Substitutions in a minibinder against a Bacteroidota redoxin

The target, a redoxin from Bacteroidota or possibly one domain of it: MIKNVRSIFILLLATSVFSVSYRGKDSHIEGISIGDIAPSFTLQENGQEVNLKELQGKMVLLSFWAGYDATSRLRNATVCHAVRNRANRIKIVSVSFDDYQSVFEEIIKTDRISSEENCYVDRFDRTSELYKAYQLERGFRNYLLNERGEIMAKDVTPAQLQAYLN

The starting design, a 90-residue minibinder: GKMYTITVTFPSKEQAEKFAKTVERRLEAKEEAEELGIELKPVPGDLLTLLAQKAGEGGARVLSVEGNKVKLLVDEESKKILKKYFEVEE

Here is the predicted structure of the unmutated complex.
């Protein structure tokens, strides 16, 4: 009797841990871990809505940043420029969390990051579901997605990004 | 140049934390940009962000964050500017 109860609890705990690991590995659950399907969201681009899922078919560099976070701003600029001439291989999704549209617009002009061929640039606020889904209160970062929208790498440098594309 | 230890009082804990983080992130970015041989040009922002960026460019260091207060090591220019906008204790 007591052994059966302990075995049930152990089995339930093991099943829970296994189910979480199994679902994260084999079911391609949405999440922010390597191998997960990156949480989807919709961008505004030239008056049209573009869902992140619609960008599948090519690699995607997903970069989260803000002007008030100089490190993430620098990384956004450098990784975006590293692959600008590789539009046939990779799409860029650059998302700012600056509090003001005019500040965002001046930064992308200054850093020469514009909504051009395969480059999607937008601004969201920190109350958005996007901010929560990527846990950006813990810090801004970037993600490299494969052609199926799965996270291949986090916090990639310009050099690492070039290596993925060669 | 001479560095000063000051304590700056902000209207809220959130603003103090944002100021401190912005100072630290700007200093880190400046160092990384120098290693890469690129210029990280100044950009606009709200007043809090601009003051933190300027302090970080001047080599400011965050010594501690306690509630709505940030203890800083700063140069004379940054001290003078921060006194214009916030309560500063030396």
């Amino acid at each position: 009797m007591i052994k059966n109860v302990r075995s049930i609890f152990i089995l339930l705990l093991a099943t829970s841990v296994f189910s979480v690991s199994y679902r994260g590995k084999d079911s391609h659950i949405e999440g922010i871990s390597i191998g997960d399907i990156a949480p989807s969201f919709t961008l505004q681009e030239n008056g049209q809505e573009v869902n992140l899922k619609e960008l599948q078919g090519k690699m995607v560099l997903l970069s989260f940043w803000a002007g008030y976070d100089a490190t993430s701003r620098l990384r956004n600029a450098t990784v975006c420029h590293a692959v600008r001439n590789r539009a046939n291989r990779i799409k860029i999704v650059s998302v700012s969390f600056d509090d003001y549209q005019s500040v965002f617009e001046e930064i992308i002009k200054t850093d020469r990051i514009s909504s051009e061929e395969n480059c999607y640039v937008d601004r969201f606020d920190r109350t958005s579901e996007l901010y929560k889904a990527y846990q950006l209160e813990r810090g801004f970062r970037n993600y490299l997605l494969n052609e199926r929208g799965e996270i291949m790498a986090k916090d990639v440098t310009p050099a690492q990004l070039q290596a993925y594309l060669n | 140049g001479k560095m000063y230890t000051i304590t700056v009082t902000f209207p809220s804990k959130e603003q103090a934390e944002k100021f401190a983080k912005t100072v630290e992130r700007r200093l880190e970015a400046k160092e990384e940009a120098e290693e890469l041989g690129i210029e990280l040009k100044p950009v606009p922002g709200d007043l809090l962000t601009l003051l933190a960026q300027k302090a970080g460019e001047g080599g400011a260091r965050v010594l501690s964050v306690e509630g709505n207060k940030v203890k800083l090591l700063v140069d004379e220019e940054s001290k003078k500017i921060l006194k214009k906008y916030f309560e500063v204790e030396e």

The site centred on a helical stretch of the target bearing A70, T71, R73, L74 and R75, preceded by a loop with Y68 and D69 and flanked by helical residues V103, E106, I107 and T110. The binder's first helix lay along it, with R25 forming a salt bridge to target D69 and E32 another to target R75. A binder loop followed, in which K41 made a backbone hydrogen bond to target R73, and V43 and P44 covered the flanking helix.

All structures and effects here were computed, and none was measured. Each step was made on the parent, meaning the best design up to that point, and compared with it.

In the first step, the predicted affinity with T49→V about equalled that of the parent, so threonine stayed. This residue of the binder's second helix lay against target Y68 in both versions, and binder V43 picked up target G67. Valine is threonine's shape with a methyl for the hydroxyl, so the hydroxyl probably contributed little.

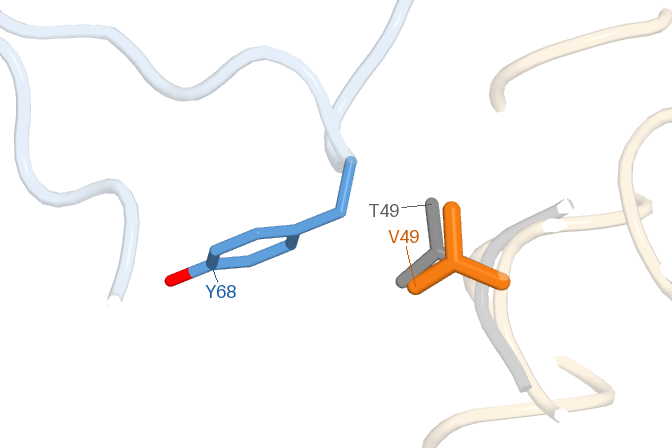
T49→V beside target Y68, with the old side chain in gray, the new in orange and target residues in blue, as in the other close-ups. The close-ups each come from a single predicted structure, whose polar contacts are dashed; some don't hold up in repeat predictions, and the text doesn't count them.

My reading of the prediction is that L40→V/V43→F weakened binding greatly, and the pair was dropped. In the binder's loop, L40 had grazed target A70, R73 and L74, while V43 sat against target R73, I107 and T110. The variant could not be placed reliably. A shorter residue at 40 may have left a gap, or the ring at 43 may have crowded the surface; this step could not tell them apart.

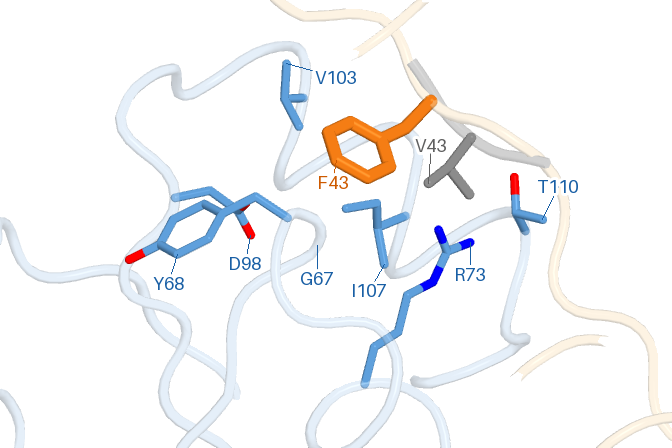
V43→F among target residues including R73, V103, I107 and T110.

Basically, K18→H/E32→L pushed modelled binding far downward, leaving no dependable complex, and was discarded. Binder K18 had only brushed target D99, but E32 had rested on target L74 and paired with R75. Leucine cannot make that salt bridge, which makes it my main suspect, although neither substitution was tried alone.

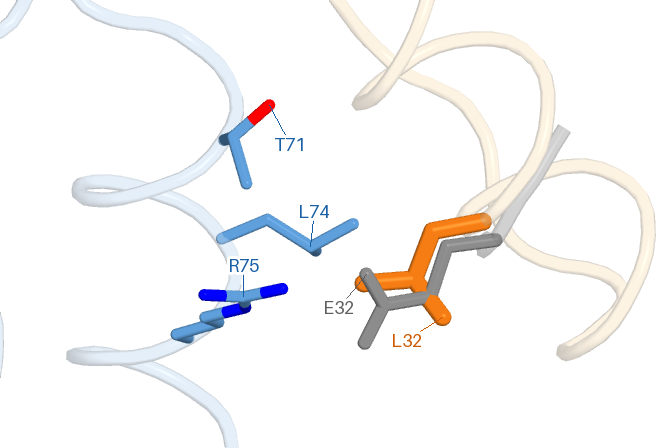
E32→L near target T71, L74 and R75.

The affinity computed for R25→Y/R26→K trailed the parent's by a wide margin, and both arginines stayed. Besides bridging to target D69, binder R25 had leaned on T71 and hydrogen-bonded to its backbone. Binder R26 had lain over target A70, near the like charge of R73. The variant's position was uncertain. Lysine keeps the charge at 26 whereas tyrosine removes it at 25, so the latter seems the likelier cause.

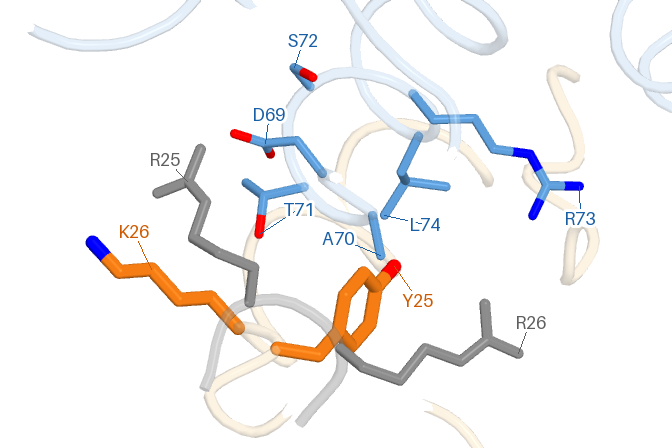
R25→Y/R26→K laid onto the parent's pose, near target D69, A70, T71 and R73.

T22→I/G45→Q, on the predicted evidence, strengthened binding, and this design became the parent. Isoleucine in the first helix only skimmed target Y68, as threonine had. In the loop, where glycine had scarcely reached target V103, glutamine lay against both V103 and Y100. The binder also shifted: V43 gained target V103 and E106, while K41 came off T110, P44 off E106 and T49 off Y68. Glutamine's added surface is a tempting explanation, but the credit belongs to the pair.

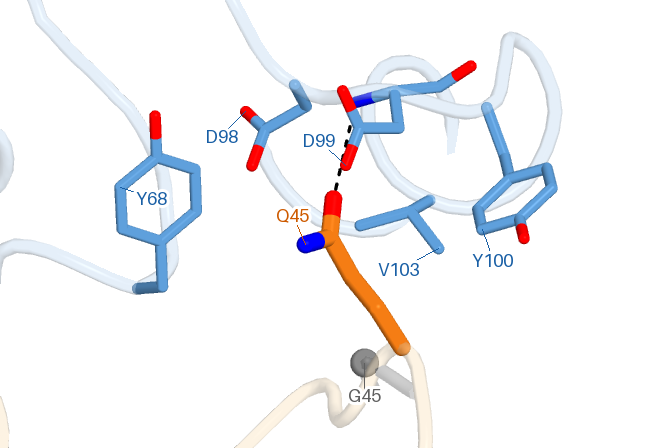
G45→Q near target Y68, D98, D99, Y100 and V103.

K21→F moved predicted binding upward and was carried forward. The lysine, in the first helix, had found no lasting partner, whereas phenylalanine settled against target Y68 and D69. A fairly rigid, nonpolar ring probably suits the exposed tyrosine better than a flexible, charged chain that prefers water.

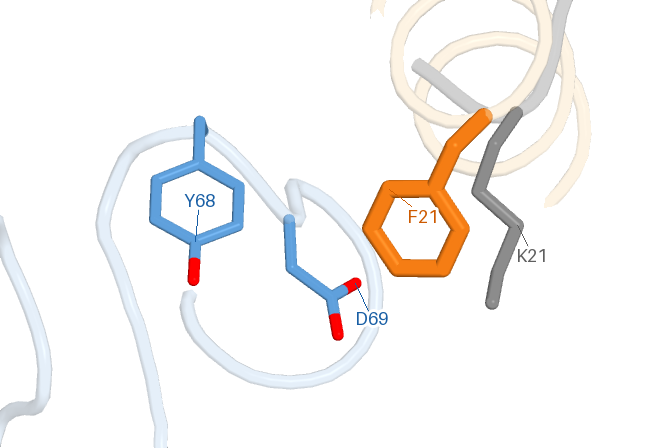
K21→F beside target Y68 and D69.

With L40→E, the expected affinity fell far short of the parent's, and leucine was retained. By now binder L40 sat properly against target R73 and L74, and with glutamate no convincing complex emerged. A nearby arginine might seem to invite an acid, but I infer that this spot needs nonpolar contact with the leucine and the arginine's hydrocarbon stem.

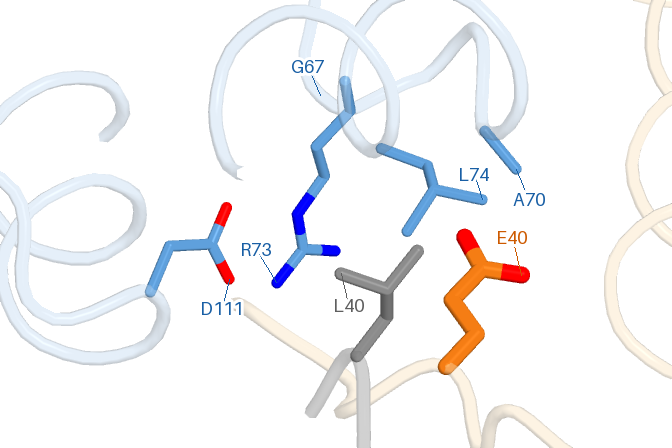
L40→E near target A70, R73, L74 and D111.

I take from the prediction that F21→W/V43→F weakened binding, so the parent stood. Tryptophan kept target D69 but lost Y68. Phenylalanine at 43 kept target E106 and I107 and exchanged V103 for R73. Binder L40 left target L74, Q45 traded Y100 for a hydrogen bond to D98, and D46 approached the like-charged D99, although T49 regained Y68. The larger side chains seem to have unsettled the fit, with the blame not divisible here.

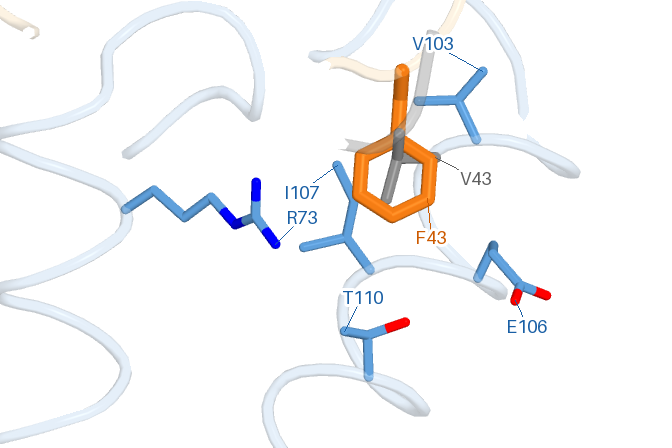
V43→F near target R73, V103, E106, I107 and T110.

I81→L pushed modelled binding essentially nowhere and was not adopted. Neither residue, in the binder's third helix, made steady contact with the target. Binder R26 moved away from target R73, but easing that possible repulsion brought no evident benefit.

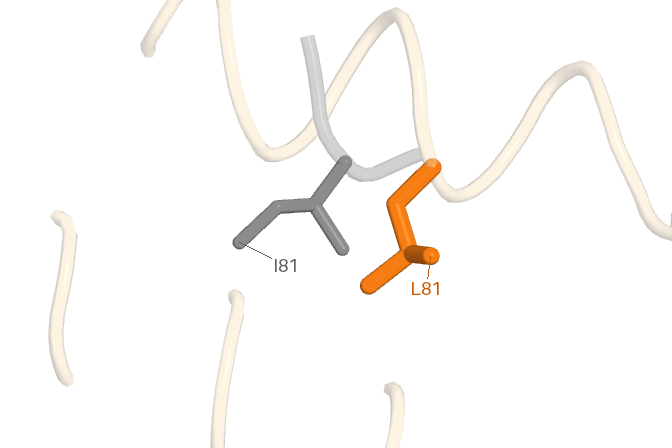
I81→L, with no target residue close enough to draw.

The affinity predicted for F21→W on its own was below the parent's, and phenylalanine stayed. The indole hydrogen-bonded to target D69 and reached G139 and F140, while binder K18 and Q45 came against target Y68. Yet position 21 itself again lost Y68, suggesting that a ring on that tyrosine was worth more than the new contacts. Tryptophan might therefore account for the earlier loss with F21→W/V43→F.

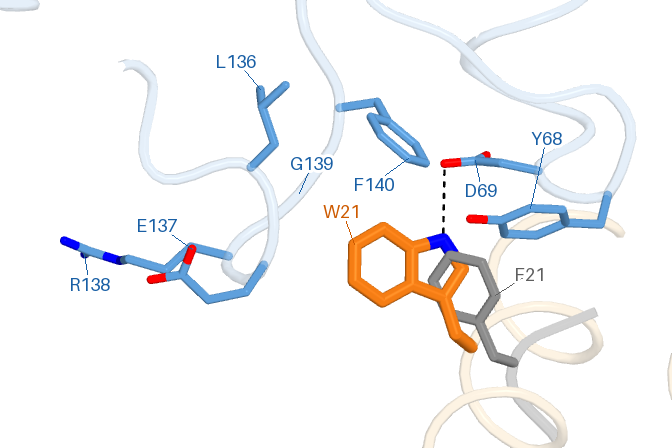
F21→W near target Y68, D69, G139 and F140.

My sense from the computed result is that L40→F weakened binding severely, and it was set aside. The ring kept target R73 and L74 and added A70, which looked fine locally. But binder F21 lost target Y68 and V43 lost E106, even as K18, Q45 and T49 moved onto Y68. Perhaps the extra bulk levered the binder out of its better seating; being hydrophobic was evidently not enough.

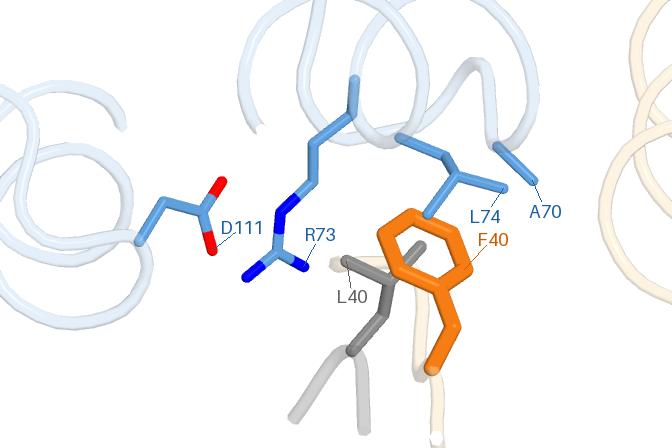
L40→F near target A70, R73, L74 and D111.

Put simply, L40→G drove predicted binding steeply downward and was not kept. Glycine removed the side chain that had covered target R73 and L74, probably loosening the loop too, and the binder found no reliable placement. With smaller, larger and charged replacements all faring badly, the position seemed to need leucine's size and shape as well as its nonpolar character.

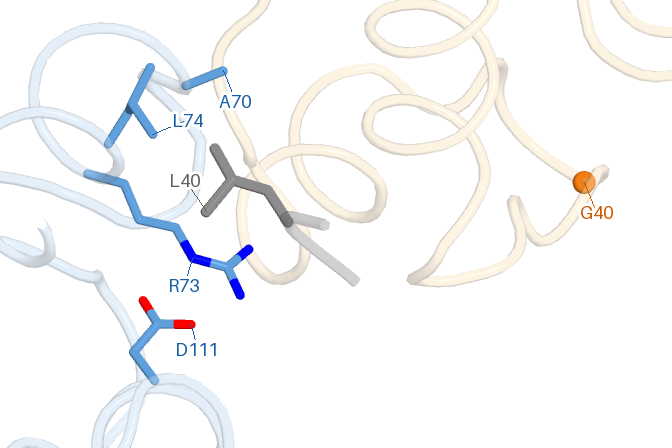
L40→G laid onto the parent's pose, near target A70, R73, L74 and D111.

The modelled affinity with I38→E lagged far behind the parent's, so isoleucine remained. This binder loop residue had rested on target L74, and the variant gave no trustworthy arrangement. Holding a carboxylate against leucine would strip its water and offer nothing in return, which may explain the loss.

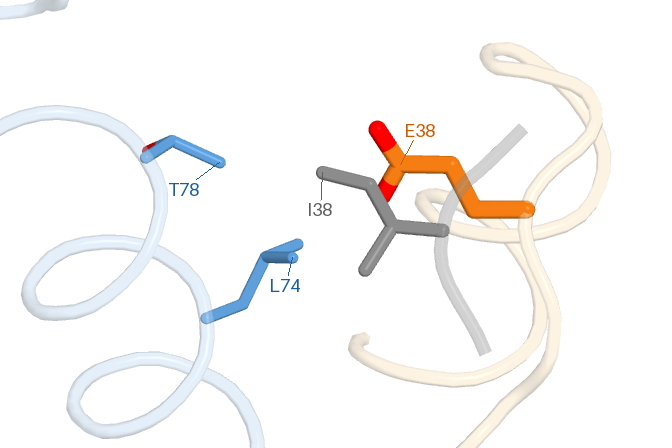
I38→E laid onto the parent's pose, near target L74 and T78.

As I read the prediction, F21→R weakened binding, and the parent was unchanged. Arginine might have paired with target D69 or stacked on Y68, but like the original lysine it held on to neither. A new hydrogen bond from binder Q45 to target D98 did not compensate. This fitted the idea that position 21 benefits from a nonpolar ring on the tyrosine.

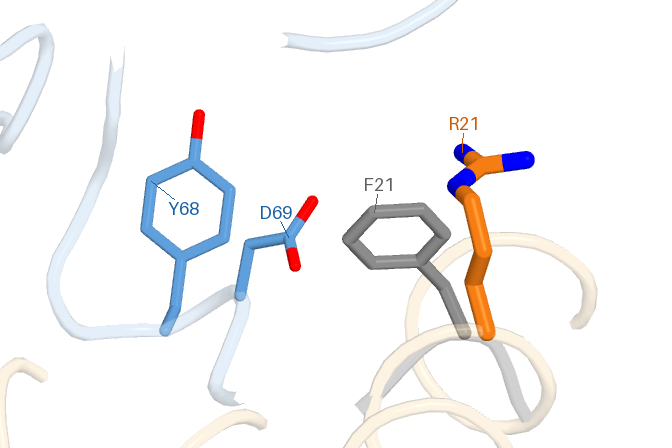
F21→R near target Y68 and D69.

A33→L sent computed binding sharply downward and was dropped. The alanine, in the first helix, had only just reached target L74, and with leucine the complex could not be placed with any assurance. A light contact need not mean spare room: I suspect the larger side chain collided with the target helix or the binder's own loop.

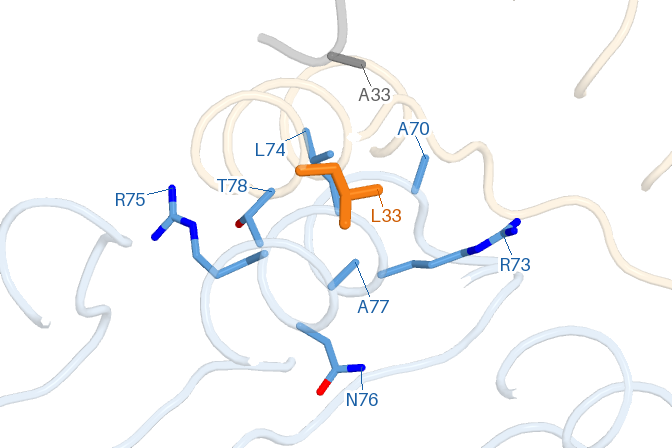
A33→L laid onto the parent's pose, near target R73, L74, A77 and T78.

The predicted affinity conferred by E57→A exceeded the parent's, making this the new parent. Neither side chain, in the second helix, had a steady target contact. Elsewhere binder V43 recovered target T110, P44 recovered E106 and T49 recovered Y68, while Q45 left Y100 and R26 drew away from R73. Alanine may have steadied the helix, but the effect was indirect and the contacts do not really explain it.

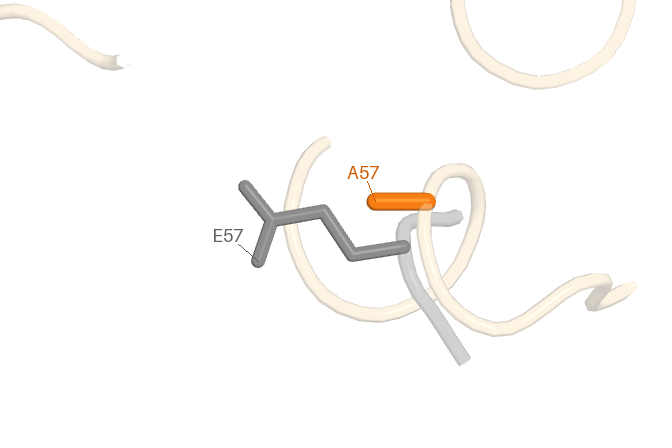
E57→A, with no target residue close enough to draw.

My reading is that L72→I/I81→L left predicted binding about unchanged, and neither was taken up. Binder position 72, in the third strand, and position 81 were out of steady contact with the target before and after, so these conservative swaps had little opportunity to matter.

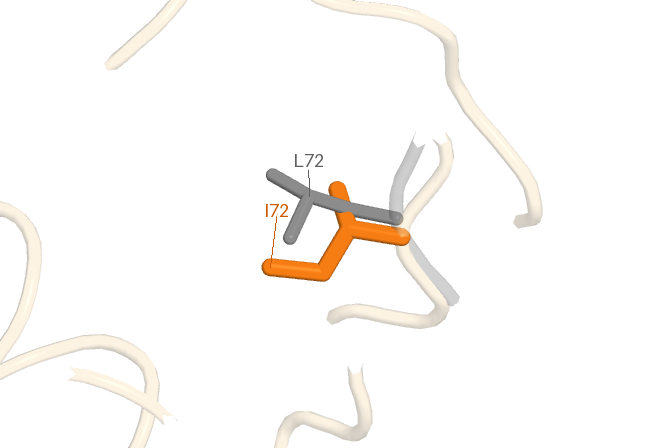
L72→I, with no target residue close enough to draw.

The best design overall carried K21→F/T22→I/G45→Q/E57→A. Its interface was predicted with confidence, and its computed binding was far better than the starting design's.

Its sequence: GKMYTITVTFPSKEQAEKFAFIVERRLEAKEEAEELGIELKPVPQDLLTLLAQKAGAGGARVLSVEGNKVKLLVDEESKKILKKYFEVEE

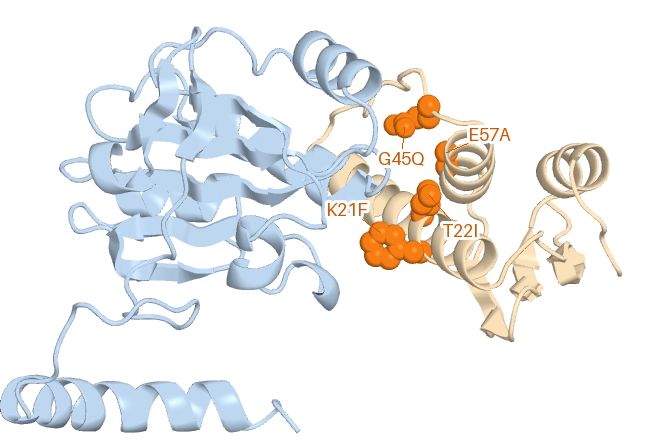
The whole final complex, with the target pale blue, the binder pale orange and the side chains that differ from the start as orange spheres.

What the predictions favor against this target is, first, closely fitted nonpolar cover for its A70, R73 and L74: leucine at binder position 40, isoleucine at 38 and a small residue at 33. Acids at 38 or 40, glycine or phenylalanine at 40, and leucine at 33 are the things to avoid. At target Y68 and D69, they favor phenylalanine at binder position 21 over lysine, arginine or tryptophan, with binder I22 and T49 also against the tyrosine and Q53 hydrogen-bonded to the backbone of target G67.

The modelled salt bridges from binder R25 to target D69 and from binder E32 to target R75 look worth keeping, though each was changed only alongside another substitution. The same caution applies to binder V43, which covered target R73, E106, I107 and T110 with help from K41 and P44. Glutamine at 45 was favored only together with isoleucine at 22 and was not among the final contacts, while alanine at 57 helped the prediction without any steady contact of its own.